Designing a nanobody against a bacterial DUF4177 protein

A tryptophan sits in a loop just past the end of a strand, marking one edge of the site we are looking at. It belongs to our target, a bacterial DUF4177 domain-containing protein, and our binder is a nanobody. Every structure and outcome here is computed, and none is measured.

The target sequence is: MATKYKVISDWLCLTTQQKARKIERHLNRLSAEGWEFVALDAVMFFGNDVGFYLILKRSFSENPNPSG

The starting nanobody is: QVQLVETGGGLVQAGGSLRLSCAASGRTFSIALWAWFRQAPGTEREFVALIVFRGLTVYADSVKGRFVISRDNDKNMAYLQMNSLKSEDTAIYYCGASPSRDPIVEFDVDELDYWGQGTQVTVSS

Predicted complex (target, then binder):
């Protein structure tokens, strides 16, 4: 029943390809732990895309007896 | 050191609206993320909404389309506009905050560094 949320903030992306690889690694790692993608947004510095915010959620409803 | 104070709670009729505020005191740093949680008697604390520095928002499904989180970075404040209130929205509402200066950080929203004392919202029929 409980849903938990996780935030990853990374402002140190040098290239678009590096940013994509970092996001993919987080998604792969966290999906294996039951986290589900919610949202992604850019981090800008002087008009340049330097990173991202990544938001995920995980529900703890796989327990057949949800006691909270 | 940050202190958070919630205001704006109270008694409201079902279908009504209420606006909560959360003020951060304690000098000189930005709030990276604000969140609202709520807890009714006999239940676990429940995520309501979050907002990051640039304004990205996330809502629990139970409040989507009815609640709006916002922030005022100049005043170090966050707000929760609650519309179309239902009796199941009755709870103590807590604001939480993560002041962050690290360019790379990972954290769980229910484990934020700072929390307020809570404000009661009661929705009557």
């Amino acid at each position: 029943m409980a849903t938990k949320y996780k935030v990853i903030s990374d402002w140190l992306c040098l290239t678009t390809q590096q940013k994509a690889r970092k996001i993919e690694r987080h998604l792969n790692r966290l999906s294996a732990e039951g986290w589900e993608f919610v949202a992604l947004d850019a981090v800008m510095f002087f008009g340049n895309d330097v990173g991202f915010y990544l938001i995920l959620k995980r529900s703890f409803s796989e327990n057949p007896n949800p006691s909270g | 050191q940050v202190q958070l104070v919630e205001t704006g709670g109270g008694l409201v009729q079902a279908g009504g609206s209420l606006r909560l505020s959360c003020a951060a005191s304690g000098r000189t740093f930005s709030i990276a993320l604000w969140a609202w949680f709520r807890q009714a008697p006999g239940t676990e604390r429940e995520f309501v909404a979050l907002i990051v520095f640039r304004g990205l928002t996330v809502y629990a499904d139970s409040v989507k389309g009815r609640f709006v989180i916002s922030r005022d970075n100049d005043k170090n404040m966050a707000y929760l506009q609650m519309n179309s209130l239902k009796s199941e929205d009755t709870a103590i509402y807590y604001c939480g905050a993560s002041p962050s200066r690290d360019p790379i950080v990972e954290f769980d929203v229910d484990e934020l560094d700072y929390w307020g004392q809570g404000t009661q919202v009661t929705v009557s029929s």

We number each chain sequentially, without an antibody scheme. That tryptophan is the target's W11. The binder's CDR3 pairs backbone to backbone with the stretch from Y5 to W11, while CDR2 covers neighboring strands. Every replacement is in the binder, and each design is compared with the parent sequence, the best one so far.

We begin with F53I in CDR2, where the phenylalanine only grazes the target's Y53. The replacement is predicted to be harmless but no improvement, so the parent stays. Isoleucine rests against target W11 and Y53, while binder R54 loses its packing on A42, and these changes may cancel.

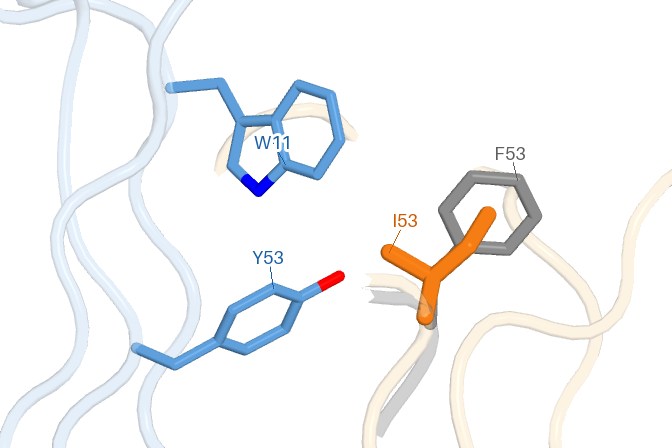
F53I near target W11 and Y53, with the old side chain gray, the new one orange and target residues blue. Dashes in these pictures mark polar contacts in a single prediction; some don't hold up in repeat predictions, and the text doesn't count them.

Next come L56Y and I104L. The leucine lies on target A39, D41 and I55, and the isoleucine on D10 and L12. This design underperforms in silico. Both new residues keep those partners, and binder P103 gains packing on W11, so the contacts don't explain the decline.

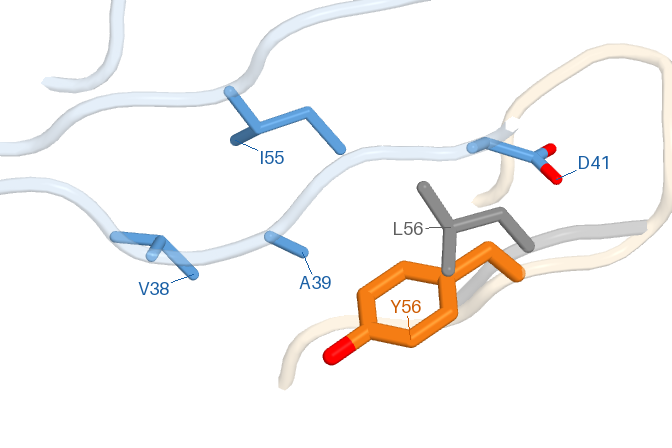
L56Y with target V38, A39, D41 and I55.

Now pair F53W with E106I. F53 has its glancing contact, while E106 packs against target K6 and I8 and forms salt bridges with K6 and R29. The pair is computed to be unfavorable. Tryptophan still only brushes target Y53, and isoleucine keeps the packing without the salt bridges, plausibly the costlier change.

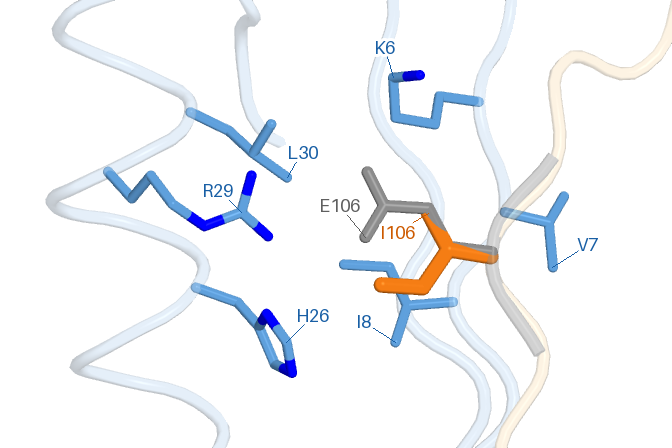
E106I with target K6, I8 and R29.

P103R and E106T replace that same glutamate and a proline that touches target L12 and hydrogen-bonds through its backbone to W11. Together they are predicted to be harmful. Arginine preserves the proline's contacts, but threonine retains only the packing, so suspicion again falls on the missing charge.

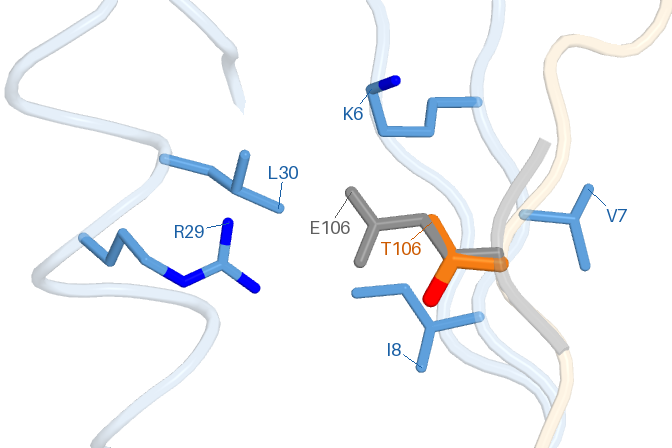
E106T with target K6, I8 and R29.

Consider V105I with V109E. The valines make backbone hydrogen bonds to target S9 and Y5 respectively, and V109 also leans on Y5. The design underperforms badly in silico, and no reliable bound structure emerges. A charge may be unwelcome against that tyrosine, although we cannot separate the replacements.

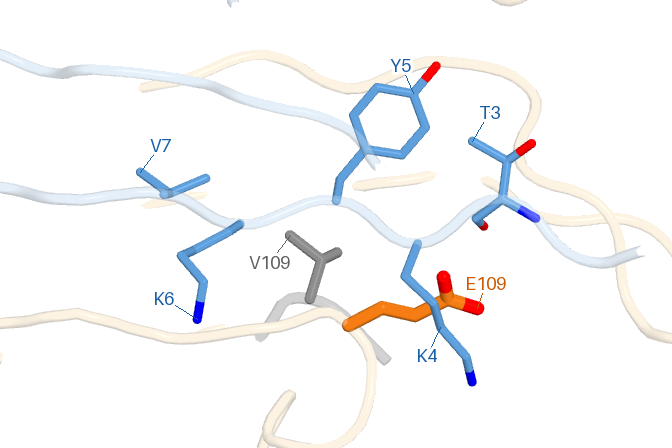
V109E with target K4, Y5 and K6.

I104K and V109G change the residue lying on target D10 and L12 and the valine on Y5. They are computed to be strongly unfavorable, leaving the binder's placement uncertain. Like glutamate, glycine takes away a strand-favoring, hydrophobic valine, which may matter, though the lysine could also contribute.

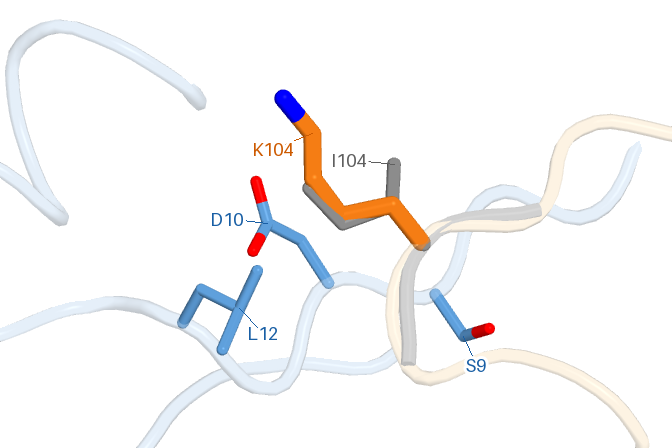
I104K with target S9, D10 and L12.

Take L56D and E106P, replacing the leucine over target A39, D41 and I55 and the glutamate bridging K6 and R29. The combination is predicted to be very harmful, with no trustworthy complex to inspect. Aspartate could repel D41, while proline removes a charge and fits poorly within a paired strand.

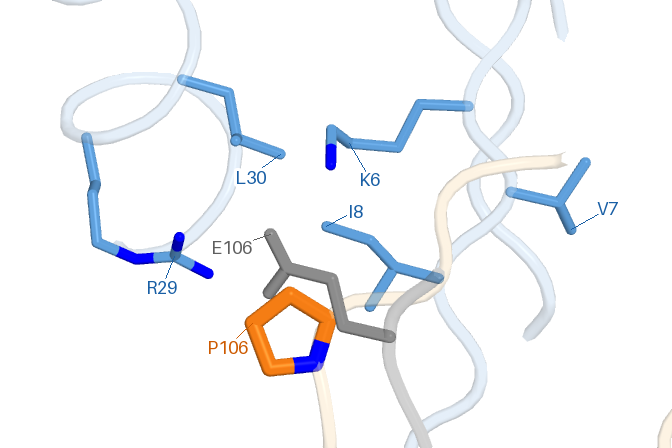
E106P with target K6, I8 and R29.

L56K comes with V58S, which replaces a valine nestled against target Y5, V38 and I55. This design underperforms by a wide margin in silico, and its docking is unresolved. The leucine and valine both cover a largely hydrophobic patch, which polar side chains probably serve poorly.

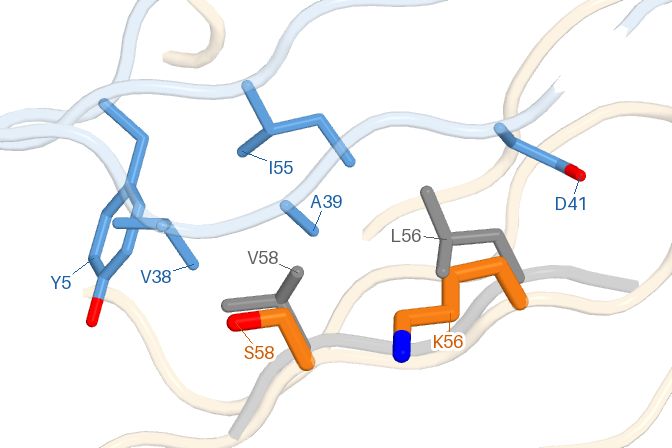
L56K and V58S with target Y5, V38, A39, D41 and I55.

E106W and D108H replace acids that both form salt bridges with target K6, E106 reaching R29 as well. The result is computed to be highly unfavorable. There is no dependable structure, but leaving this basic patch without those acidic partners is a reasonable explanation.

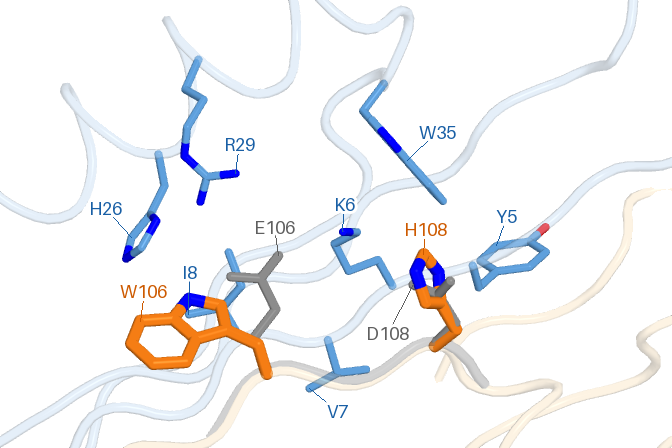
E106W and D108H with target K6, I8 and R29.

Turn to A32D and R54S. A32, in CDR1, has no lasting target contact, while R54 forms a salt bridge with D41 and both packs on A42 and hydrogen-bonds to its backbone. The design outperforms the parent in silico and takes its place. Aspartate hydrogen-bonds to target S9 and Y53 and packs on that tyrosine. Serine hydrogen-bonds to D41 and also touches Y53, and binder F53 settles against W11. These contacts apparently outweigh the lost salt bridge, though neither replacement earns the credit alone.

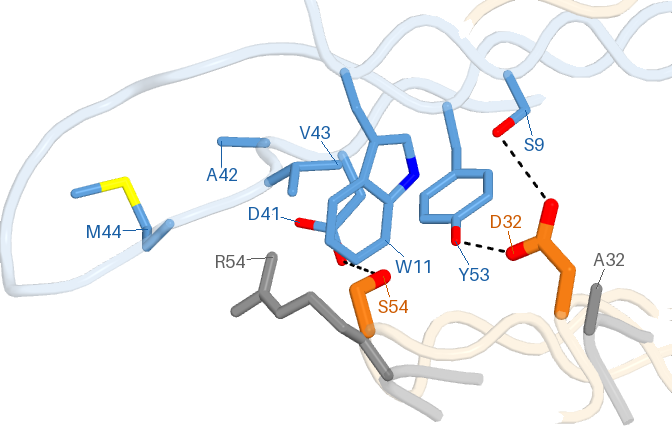
A32D and R54S with target S9, W11, D41, A42 and Y53.

On this parent we try F53D and E106N. F53 now rests on target W11, and E106 still bridges K6 and R29. The pair is predicted to be harmful. Aspartate gives up W11 and merely skims target Y53, while asparagine touches I8 and offers K6 a hydrogen bond, with no salt bridges. Either loss could be responsible.

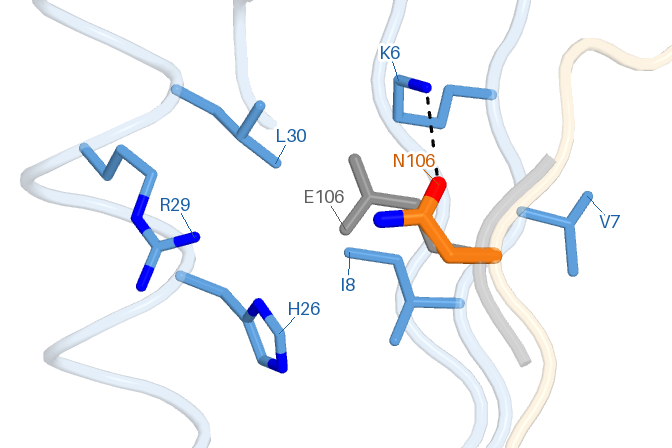
E106N with target K6, I8 and R29.

V105N changes a valine whose contact is a backbone hydrogen bond to target S9. It is computed to be favorable and joins the parent sequence. Asparagine keeps that bond and adds another through its side chain. With nothing else replaced, the gain belongs here, probably because a polar group can engage the serine.

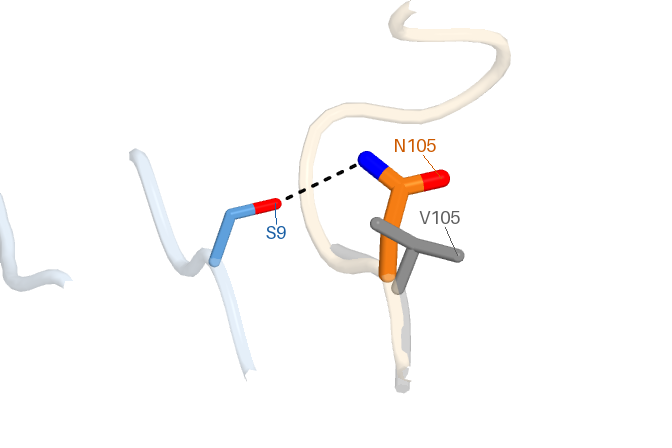
V105N with target S9.

N105R and F107V replace that asparagine on S9 and a phenylalanine that packs on target V7 and pairs with its backbone. They are predicted to be harmless, but bring no gain, and we keep the parent. Arginine maintains the bonding to S9, suggesting that more than one polar residue can serve. Valine holds the backbone bond but loses the packing.

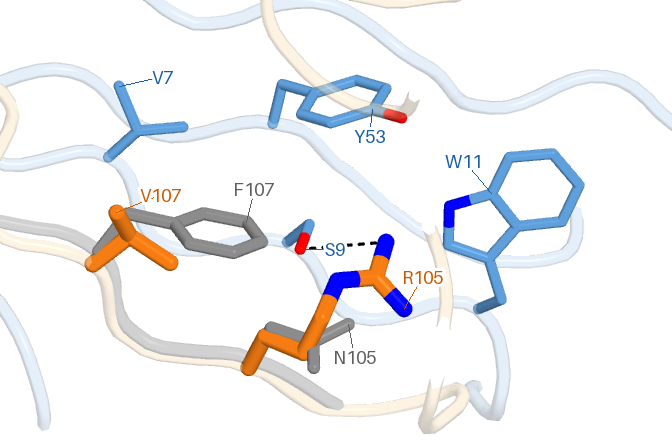
N105R and F107V with target V7, S9, W11 and Y53.

P103S with E106L revisits the proline beside target W11 and L12 and the glutamate between K6 and R29. This design underperforms in silico. Serine keeps the proline's contacts, binder I104 slips off L12, and leucine packs on K6 and I8 without salt bridges. Lost charge pairing again seems a likely cause.

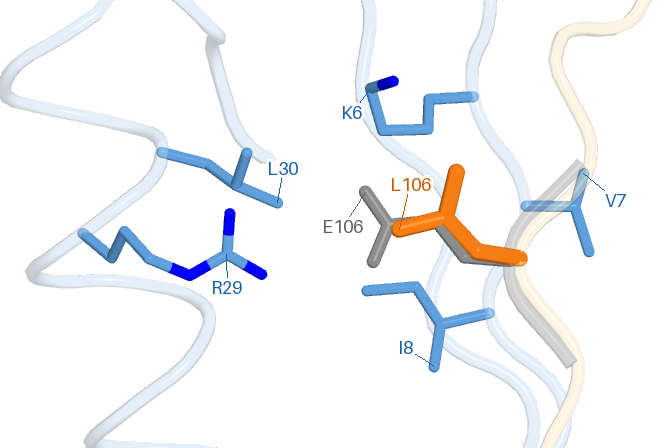
E106L with target K6, I8 and R29.

Now take P103L and F107Y. Their old residues bond to the backbones of target W11 and V7, and pack on L12 and V7, respectively. The pair is predicted to be helpful, and both are carried forward. Leucine adds packing on W11, while tyrosine keeps the phenylalanine's contacts. Binder L56 gains L40, and I104 loses L12. Better coverage of the tryptophan may explain the gain, but the tyrosine could share in it.

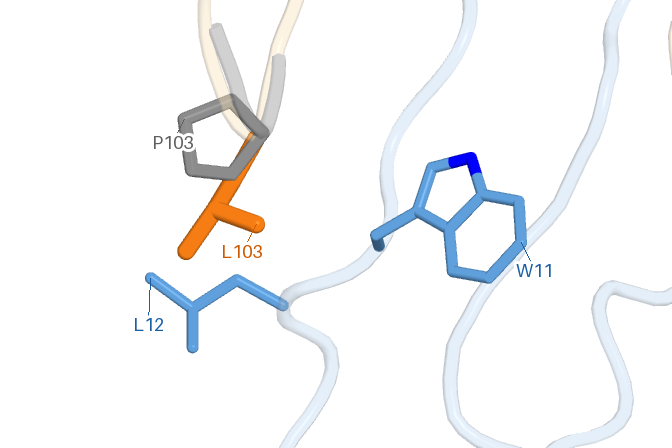
P103L with target W11 and L12.

L56I alters the leucine now spanning target A39, L40, D41 and I55. The replacement is computed to be neutral, and the parent stands. Isoleucine keeps only D41 and I55, and binder L50 loses I55, so a similar hydrophobic residue seems adequate even with less contact.

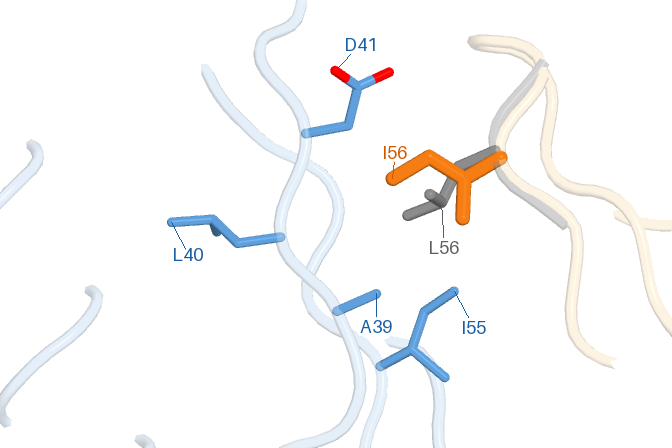
L56I with target A39, L40, D41 and I55.

V52W and Y107V replace a valine against target V7 and Y53 and the tyrosine on V7. The design underperforms severely in silico. Tryptophan keeps the same partners, and valine retains only the backbone bond. Binder I104 regains L12, but D32 loses its bond to S9 and its packing on Y53, and L33 leaves V7. Since valine at 107 was tolerated in an earlier pair, the bulky tryptophan is the likelier cause, perhaps by displacing CDR1.

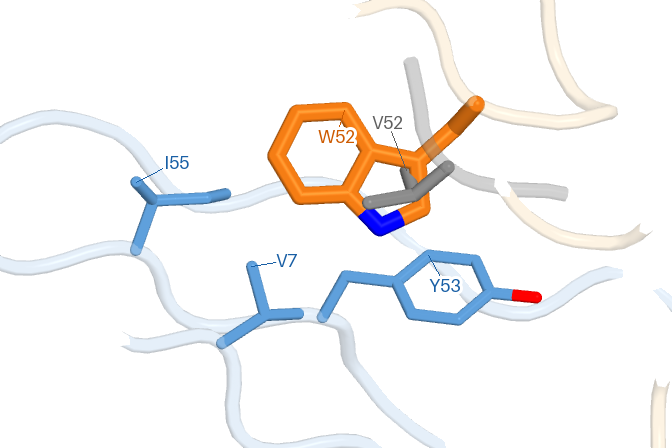
V52W with target V7, Y53 and I55.

The best design overall carries A32D, R54S, P103L, V105N and F107Y. It far outperforms the start in silico, with a confidently predicted interface.

Its sequence is: QVQLVETGGGLVQAGGSLRLSCAASGRTFSIDLWAWFRQAPGTEREFVALIVFSGLTVYADSVKGRFVISRDNDKNMAYLQMNSLKSEDTAIYYCGASPSRDLINEYDVDELDYWGQGTQVTVSS

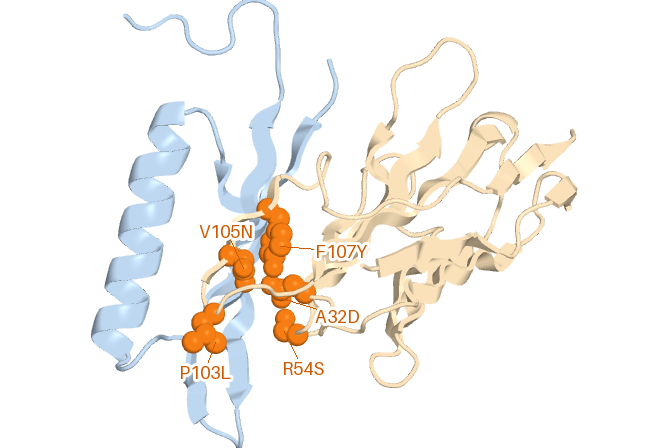
The whole final complex, with the target pale blue, the binder pale orange and side chains that differ from the start as orange spheres.

So what does this target want? The predictions favor a CDR3 that pairs through binder positions 103, 105, 107 and 109 with target W11, S9, V7 and Y5. On that strand they favor a hydrogen-bonding side chain at 105 and valine at 109, with leucine at 103 and tyrosine at 107 supported as a pair. Acids at 106, 108 and 110 meet the target's basic K4, K6 and R29.

Elsewhere in the binder, the predictions favor aspartate at 32 together with serine at 54, a compact residue at 52, and hydrophobic side chains at 53, 56 and 58. They argue against removing the charge at 106, putting polar residues over the patch around target I55, replacing V109 with glycine or glutamate, and crowding position 52. Each of those warnings comes from paired replacements, so the blame remains an inference.